Mutating a helical minibinder against an Arcobacter acticola beta-lactamase

The target, a beta-lactamase from Arcobacter acticola or possibly one domain of it, has the sequence MAKMYYMGRGTKTDKEQALYWFTKAADASNPVAQANLAMMYLSADGVSKDVEKAIVLFTKAAEQNNLPSMLRLADLYGKGNETSLNYEKSFYWYEKAAQLNSTSAIYHVGLYYYHGYGVQKDVDKGIKYIREAKDKGYKRAENFFKLNNIR

The 64-residue minibinder starts as QEEEEDEEFAAAIREIVRMFMQFMKEVSDDDGDERQMFRQFIELLKLIIEEYRKEMEERRRRRQ

Predicted starting complex, target first:
């Protein structure tokens, strides 16, 4: 029946207990815990949605070179649908992720140069980055060349 | 009693794994070092298990 732990503790959902352990590890500066906890706040998974708290946690993880957090921050700032649009911050995090050889980040750095998003427009530099991503197998980069009739 | 706490903790671990696997799916369009991310997640799990063991040991001491 109620396998209530004594005895004064009550019953918790699996999600509430996962939140407890992720929060403890994130408070101890574990970047994987910070990134996962940020995702819980962004997606309202086990907690109420809190985009600003998610950004704080993603930023802490990204400062410790957590690549998924860098990409998530760059996407959040570059779309502006969850937080205010900020191409400069978006470019900053894509550039950091590109330095870690993220193929999707290399592509986005190229796009940002090509269009002048958050950085002074430089079409030739943009094409060089996008070609690097294409050469690494990134399909969006392949499509870019087809759509723009660039070899 | 401790058995029930261990069962609750095991359920929490399964949920943590589920959340991590969902996280991995959302970042999968980059072929970054997935092995590295799994290694880092395993280290996180080890830290959580050790912290649980410390909490359970502390509870035993308080009962004396």
């Amino acid at each position: 029946m109620a396998k209530m732990y004594y005895m004064g503790r009550g019953t918790k959902t699996d999600k509430e207990q996962a939140l407890y352990w992720f929060t403890k590890a994130a408070d101890a500066s574990n970047p994987v815990a910070q990134a996962n906890l940020a995702m819980m706040y962004l997606s309202a998974d086990g907690v109420s949605k809190d985009v600003e708290k998610a950004i704080v946690l993603f930023t802490k993880a990204a400062e410790q070179n957590n690549l998924p957090s860098m990409l998530r921050l760059a996407d959040l700032y570059g779309k502006g649908n969850e937080t205010s649009l900020n191409y400069e911050k978006s470019f900053y995090w894509y550039e950091k992720a590109a330095q870690l050889n993220s193929t999707s980040a290399i592509y986005h750095v190229g796009l940002y140069y090509y269009h002048g998003y958050g950085v002074q427009k430089d079409v030739d530099k943009g094409i060089k980055y996008i070609r690097e991503a294409k050469d690494k197998g990134y399909k969006r980069a392949e499509n870019f060349f087809k759509l723009n009739n660039i070899r | 009693q401790e058995e029930e706490e261990d069962e609750e903790f095991a359920a929490a671990i399964r949920e943590i794994v589920r959340m991590f696997m969902q996280f991995m799916k959302e970042v999968s369009d980059d072929d970054g070092d997935e092995r590295q991310m799994f290694r880092q997640f395993i280290e996180l799990l080890k830290l959580i298990i050790e912290e649980y063991r410390k909490e359970m040991e502390e509870r035993r001491r308080r009962r004396q």

The site is mostly helical, running from the target's D14, Q17 and W21, across F22, V32, M39 and M40, to P68, R72 and S102. The binder covers it with two helices and their connecting loop. All structures and binding effects here are computed, not measured, and may be mistaken. Mutations are always in the binder, and each variant is built on and compared with the reference, the best design up to that point.

We begin with A11R, in the first helix, where the alanine only grazes the target's D14. The mutation is predicted to strengthen binding, and the variant becomes the reference. The arginine forms a salt bridge with D14 and a hydrogen bond to the target's Y6, and lies against both. A long, positive side chain probably reaches an acidic partner that alanine could not use.

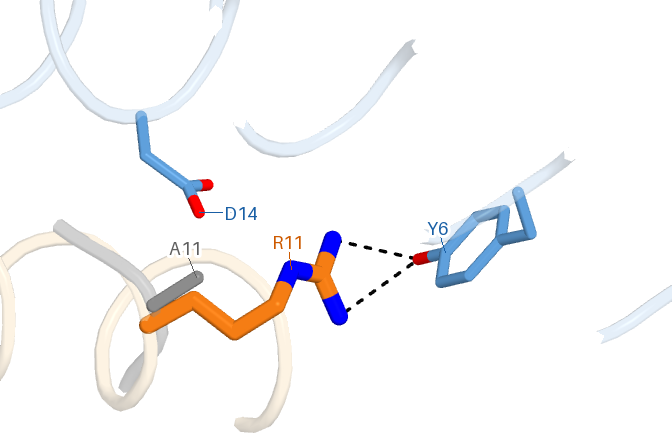
A11R beside the target's Y6 and D14, with the old side chain in gray, the new one in orange and target residues in blue. In every panel, a dashed line is a polar contact in that particular model; the text counts only contacts that most of the models share.

F41L changes a second-helix phenylalanine that brushes the target's V32. It is predicted to be neutral and is not kept. The leucine makes no lasting contact, but the ring seems to have contributed little to begin with.

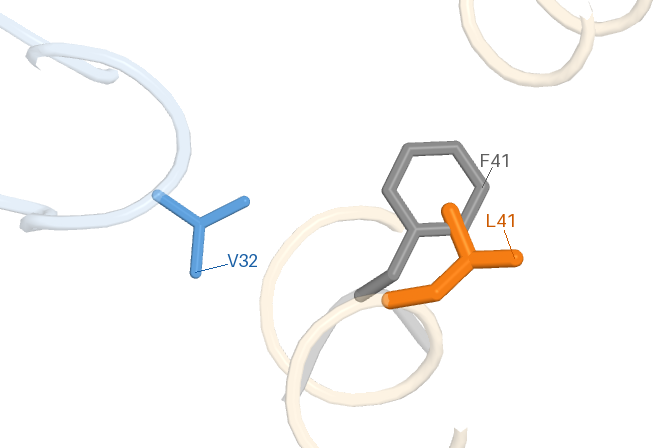
F41L near the target's V32.

F9L makes the same substitution in the first helix, where the phenylalanine rests on the target's W21. The calculation disfavors it. Leucine fails to stay in contact with the target, which suggests that the broad phenyl ring meets the tryptophan in a way the smaller, branched side chain cannot.

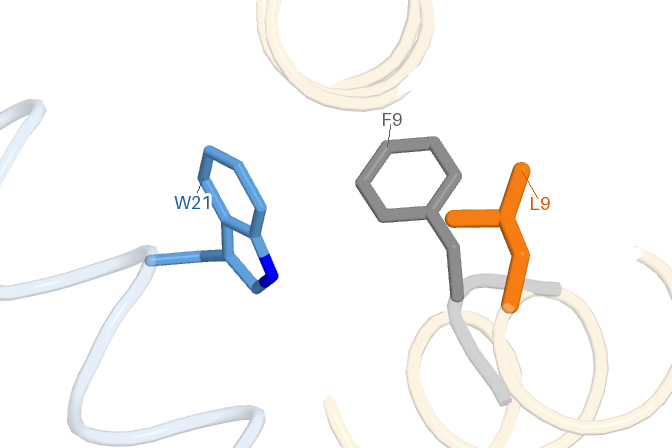
F9L near the target's W21.

R11Q, M19F and V27R come together. The arginine holds the target's Y6 and D14, the methionine lies across its K15, A18, F22 and M40, and the valine sits on its P68. The set is predicted to weaken binding. Glutamine gives up the salt bridge and hydrogen bond, phenylalanine trades K15 and A18 for the target's D45, and the new arginine stays on P68. Losing the charge at 11 is a plausible cause, though it is not isolated.

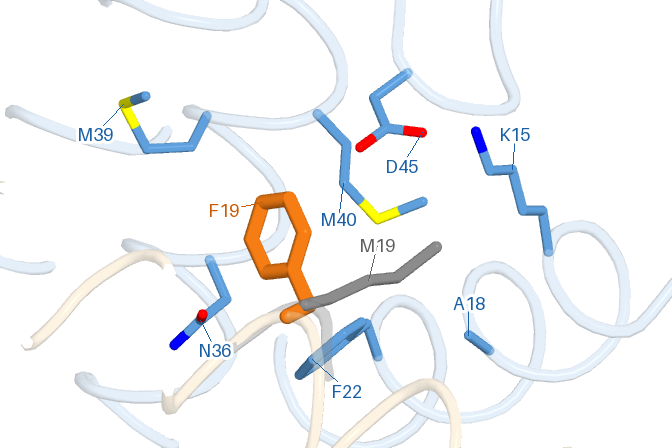
M19F among the target's K15, A18, F22, M40 and D45.

F9I, M19A and L44I alter the ring on the target's W21, that same methionine, and a second-helix leucine lodged among the target's F22, N30, V32 and A33. This variant is predicted to be strongly deleterious. The isoleucine at 44 keeps those neighbors and adds the target's A25, but the one at 9 hardly reaches W21, and the alanine retains only F22. Shrinking two hydrophobic side chains at once probably leaves the first helix poorly seated.

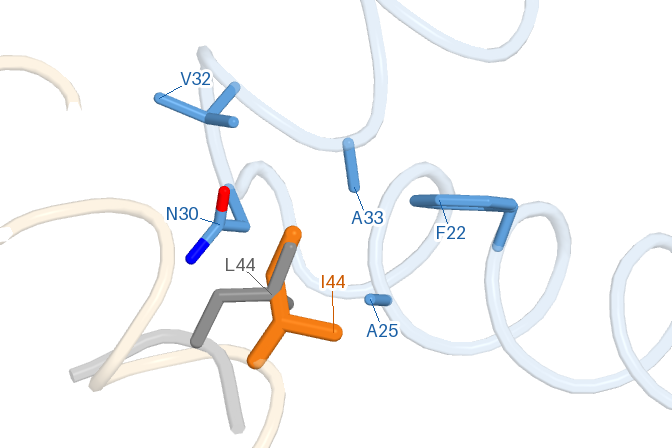
L44I among the target's F22, A25, N30, V32 and A33.

Next are A12Y, D30H and D31T. The alanine sits against the target's Q17, the loop aspartate at 30 touches its Y138, and the aspartate at 31 hydrogen-bonds to its S102, S104 and the backbone of T103. Together they are predicted to diminish binding greatly. The model cannot place the binder reliably, so there are no new contacts to read. Crowding by the tyrosine and loss of the aspartate's hydrogen bonds are both possible explanations.

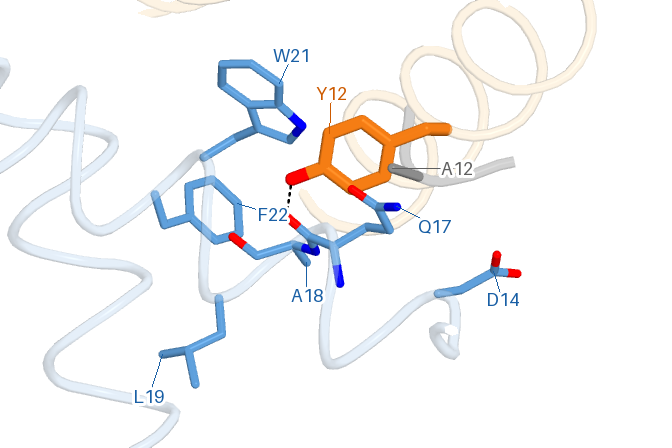
A12Y with the target's D14, Q17, A18 and W21 nearby.

E26K reverses the charge of a first-helix residue lying against the target's M39. Predicted binding is essentially unchanged, and the reference stays. Lysine keeps the M39 contact and adds a hydrogen bond to the target's S43. Either long side chain can apparently cover the methionine, and the extra bond brings no evident benefit.

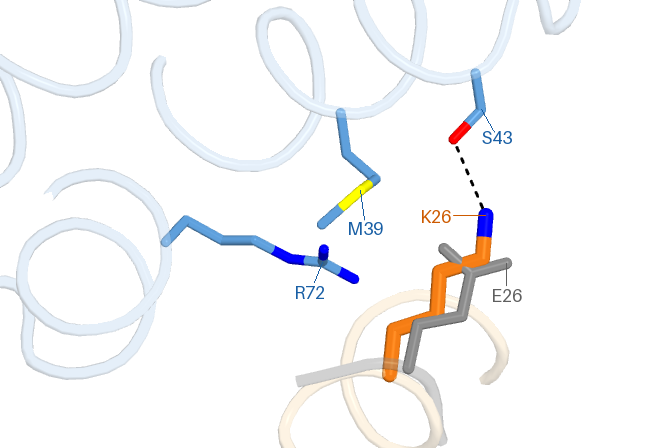
E26K with the target's M39, S43 and R72.

In E8Q, D30P and F41W, the outgoing residues touch the target's Q17, Y138 and, lightly, V32, respectively. The combination is disfavored by the calculation. Glutamine stays on Q17, while neither proline nor tryptophan finds a stable partner, and the binder's F23 slips off the target's A35 and N36. Proline may reshape the loop, but its effect cannot be separated from the others.

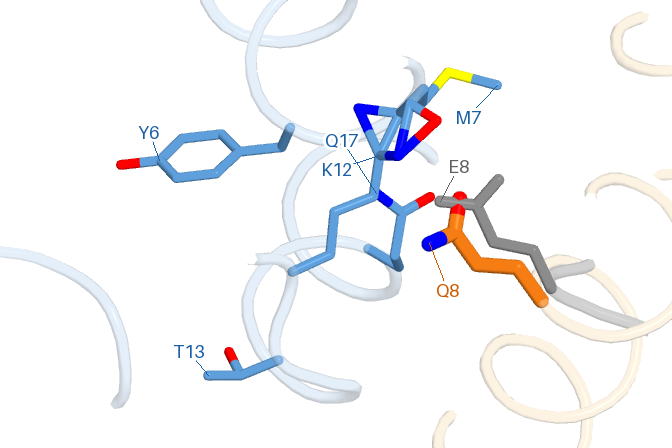
E8Q near the target's Y6, K12, T13 and Q17.

Q22R, V27T and I48M involve a first-helix glutamine with no regular partner, the valine on the target's P68, and a second-helix isoleucine on its W21. The set is predicted to boost binding greatly, and this variant becomes the reference. Threonine now touches the target's L71 and R72 as well as P68, methionine spans its W21 and F22, and arginine just reaches its D45. Elsewhere, the binder's F23 gains the target's F58 and R72, and the binder's D29 hydrogen-bonds to the target's Y138, although a few other contacts lapse. A small polar threonine may suit the edge beside R72, and a flexible methionine may fit better against two rings, but no single mutation can take the credit.

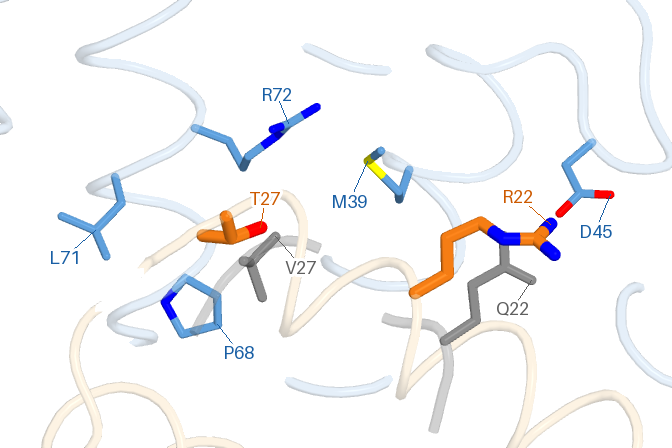
V27T and Q22R with the target's M39, D45, P68, L71 and R72.

F20Y, D29Y and L44Y put tyrosines in place of a ring skimming the target's N36, the aspartate bonded to its Y138, and the leucine on its F22, V32 and A33. The calculation strongly disfavors them. Position 20 stays marginal, while 29 loses Y138 and moves to the target's L71. The tyrosine at 44 keeps the leucine's neighbors and adds the target's N30, but the binder's M48 comes off F22. The lost hydrogen bond and the extra bulk at 44 could both contribute.

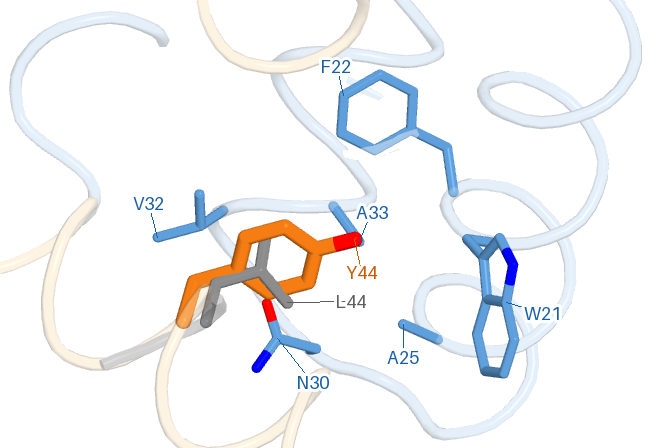
L44Y among the target's F22, N30, V32 and A33.

F9R, F23W and L44F again change the ring on the target's W21 and the leucine at 44, along with a first-helix phenylalanine nestled among the target's A35, N36, M39, F58, P68 and R72. Binding is predicted to weaken sharply. Arginine makes no lasting contact, and tryptophan retreats to the target's N36, M39 and M40, as though too large for the original niche. The phenylalanine at 44 gains neighbors and new salt bridges appear elsewhere, evidently without compensating.

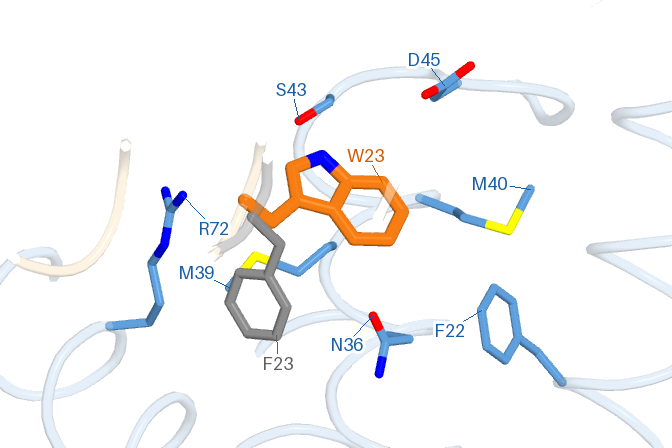
F23W with the target's N36, M39, M40 and R72.

E15A trims a first-helix glutamate that lies along the target's D14, K15 and A18, close to the like charge of its D45. On its own, this mutation is predicted to be strongly deleterious. Alanine keeps only D14. Whatever repulsion is relieved seems to matter less than the glutamate's coverage of the target helix, and perhaps its attraction to K15.

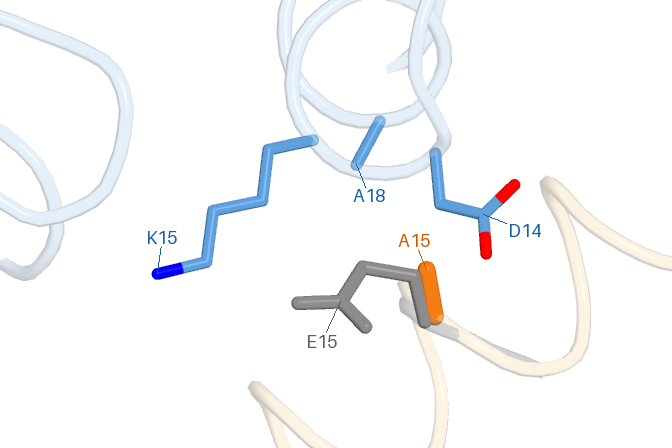
E15A against the target's D14, K15 and A18.

F9Y, F41R and L44V replace the ring on the target's W21, the ring skirting its V32 and N36, and the leucine on its F22, V32 and A33. The variant is predicted to diminish binding severely. No trustworthy arrangement of the complex emerges, so contacts cannot explain the result. Valine may underfill its site, or arginine may disturb the packing between the binder's helices.

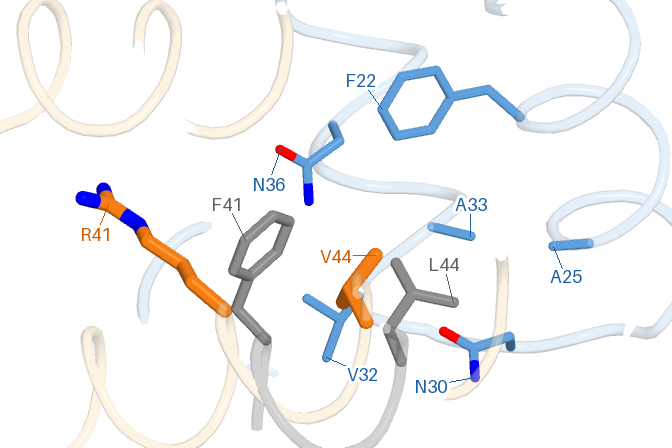
L44V and F41R near the target's F22, V32, A33 and N36.

E15N puts a shorter, uncharged polar residue in place of the glutamate along the target's D14, K15 and A18. It is heavily disfavored by the calculation. Like alanine, asparagine touches only D14. Polarity alone therefore seems insufficient, and the position probably needs glutamate's length, its charge or both.

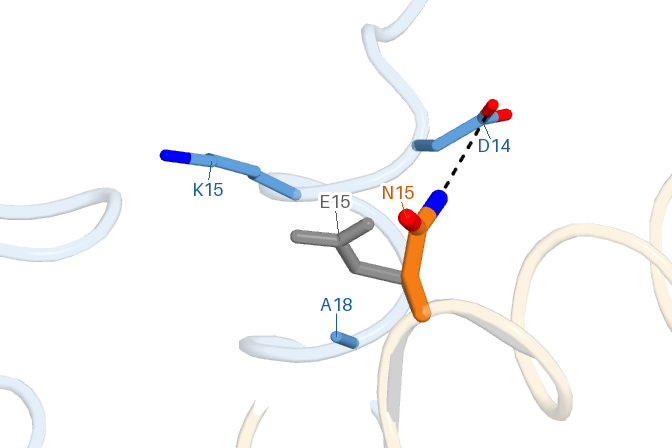
E15N against the target's D14, K15 and A18.

M19L, M48L and E51I change the methionine now on the target's K15, A18, M40 and D45, the methionine on its W21 and F22, and a second-helix glutamate that touches W21 and forms a salt bridge with the target's K24. They are predicted to weaken binding. The leucine at 19 touches only F22, the one at 48 only W21, and isoleucine keeps its neighbors without the salt bridge. The branched replacements plausibly lack methionine's reach, though the lost charge may count as well.

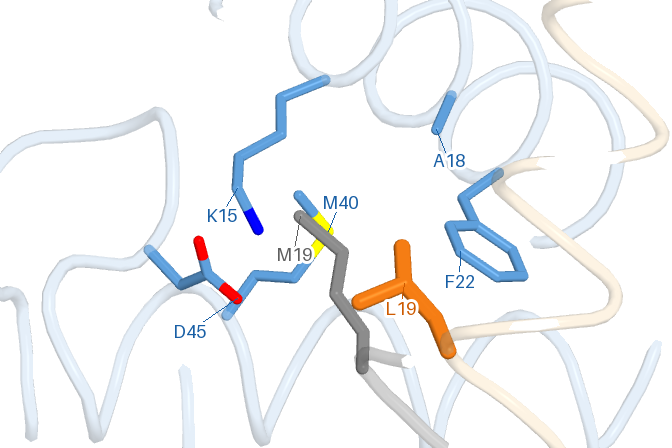
M19L among the target's K15, A18, F22, M40 and D45.

With E8R, S28G and Y52I, the old residues are the glutamate on the target's Q17, a loop serine grazing its L71 and S104, and a second-helix tyrosine on its W21. The predicted effect is strongly deleterious. Arginine and glycine make no sustained contact. Isoleucine stays on W21, but the binder's F9 leaves it, and the binder's F23 loses the target's F58 and R72. Changes so far apart suggest that the whole binder has shifted.

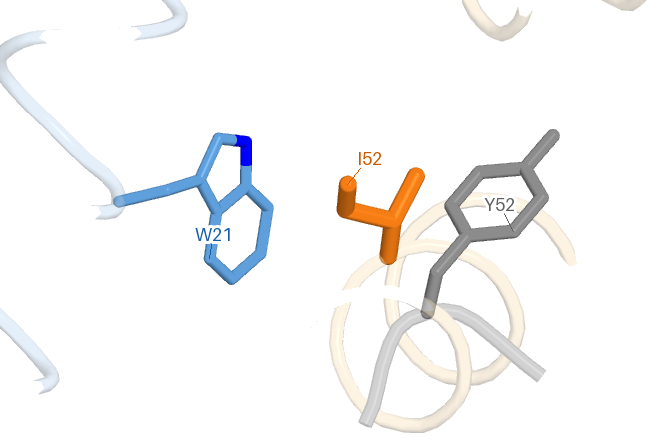
Y52I beside the target's W21.

F9V, F20H and E51Y act on the ring against the target's W21, the ring near its N36, and the glutamate paired with its K24. The calculation disfavors this set by a wide margin. Histidine hydrogen-bonds to N36 and tyrosine to K24, but valine loses W21, and the salt bridges to K24 from binder positions 51 and 55 both disappear. The new hydrogen bonds apparently cannot make up for these losses.

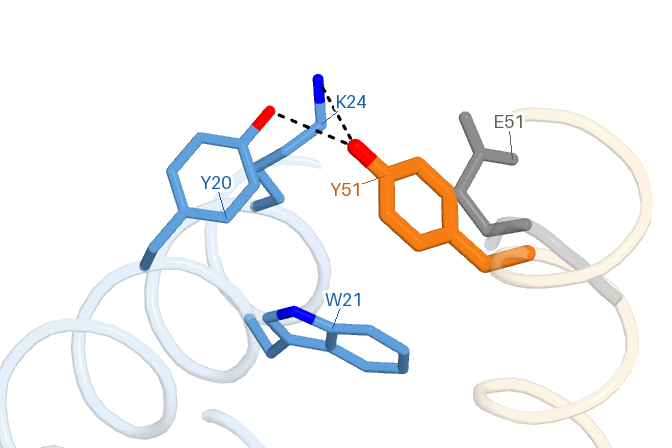
E51Y with the target's Y20, W21 and K24.

Y52P exchanges the tyrosine on the target's W21 for proline. It is predicted to weaken binding drastically, and the model finds no dependable placement for the binder. Proline removes the ring and cannot donate a backbone hydrogen bond, so it probably also distorts the second helix.

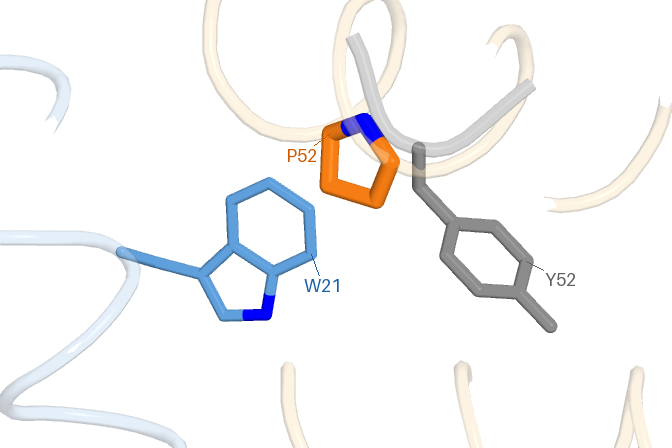
Y52P beside the target's W21.

The best design overall carries A11R, Q22R, V27T and I48M. It is strongly favored over the start by the calculation, and its interface is modelled with confidence. Its sequence is QEEEEDEEFARAIREIVRMFMRFMKETSDDDGDERQMFRQFIELLKLMIEEYRKEMEERRRRRQ

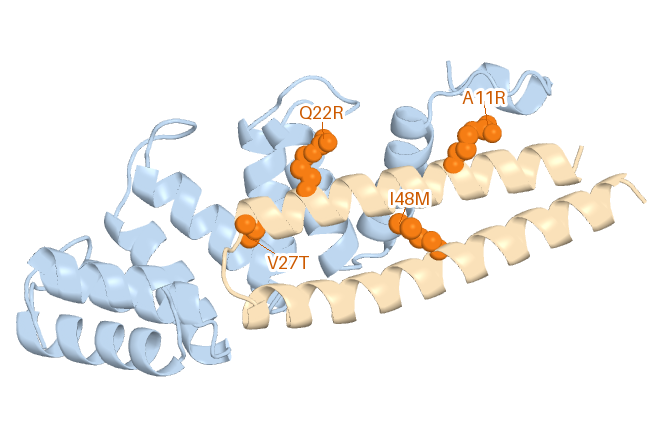
The final complex, with the target in pale blue, the binder in pale orange and the side chains that differ from the start as orange spheres.

The predictions favor a binder that surrounds the target's W21 and F22 with well-fitted hydrophobic side chains: phenylalanine at 9, leucine at 44, methionine at 48 and tyrosine at 52. Further along, they favor methionine at 19 reaching the target's M40, phenylalanine at 23 between its M39, F58 and P68, and threonine at 27 beside its L71 and R72. Around this core they favor arginine at 11 for the target's D14, glutamate at 15 along its K15 and A18, glutamates at 51 and 55 for its K24, and aspartates in and just after the loop for its Y138, S102 and S104. Arginine at 22 belongs to the favored design but makes little contact.

Single mutations support the choices at 9, 11 and 15 and warn against proline at 52, while the other preferences rest on combined changes or modelled contacts. Positions 26 and 41 tolerate lysine and leucine, respectively. The predictions argue against shortening 15, losing the ring at 9 and, less certainly, replacing 19 or adding bulk at 12, 23 or 44.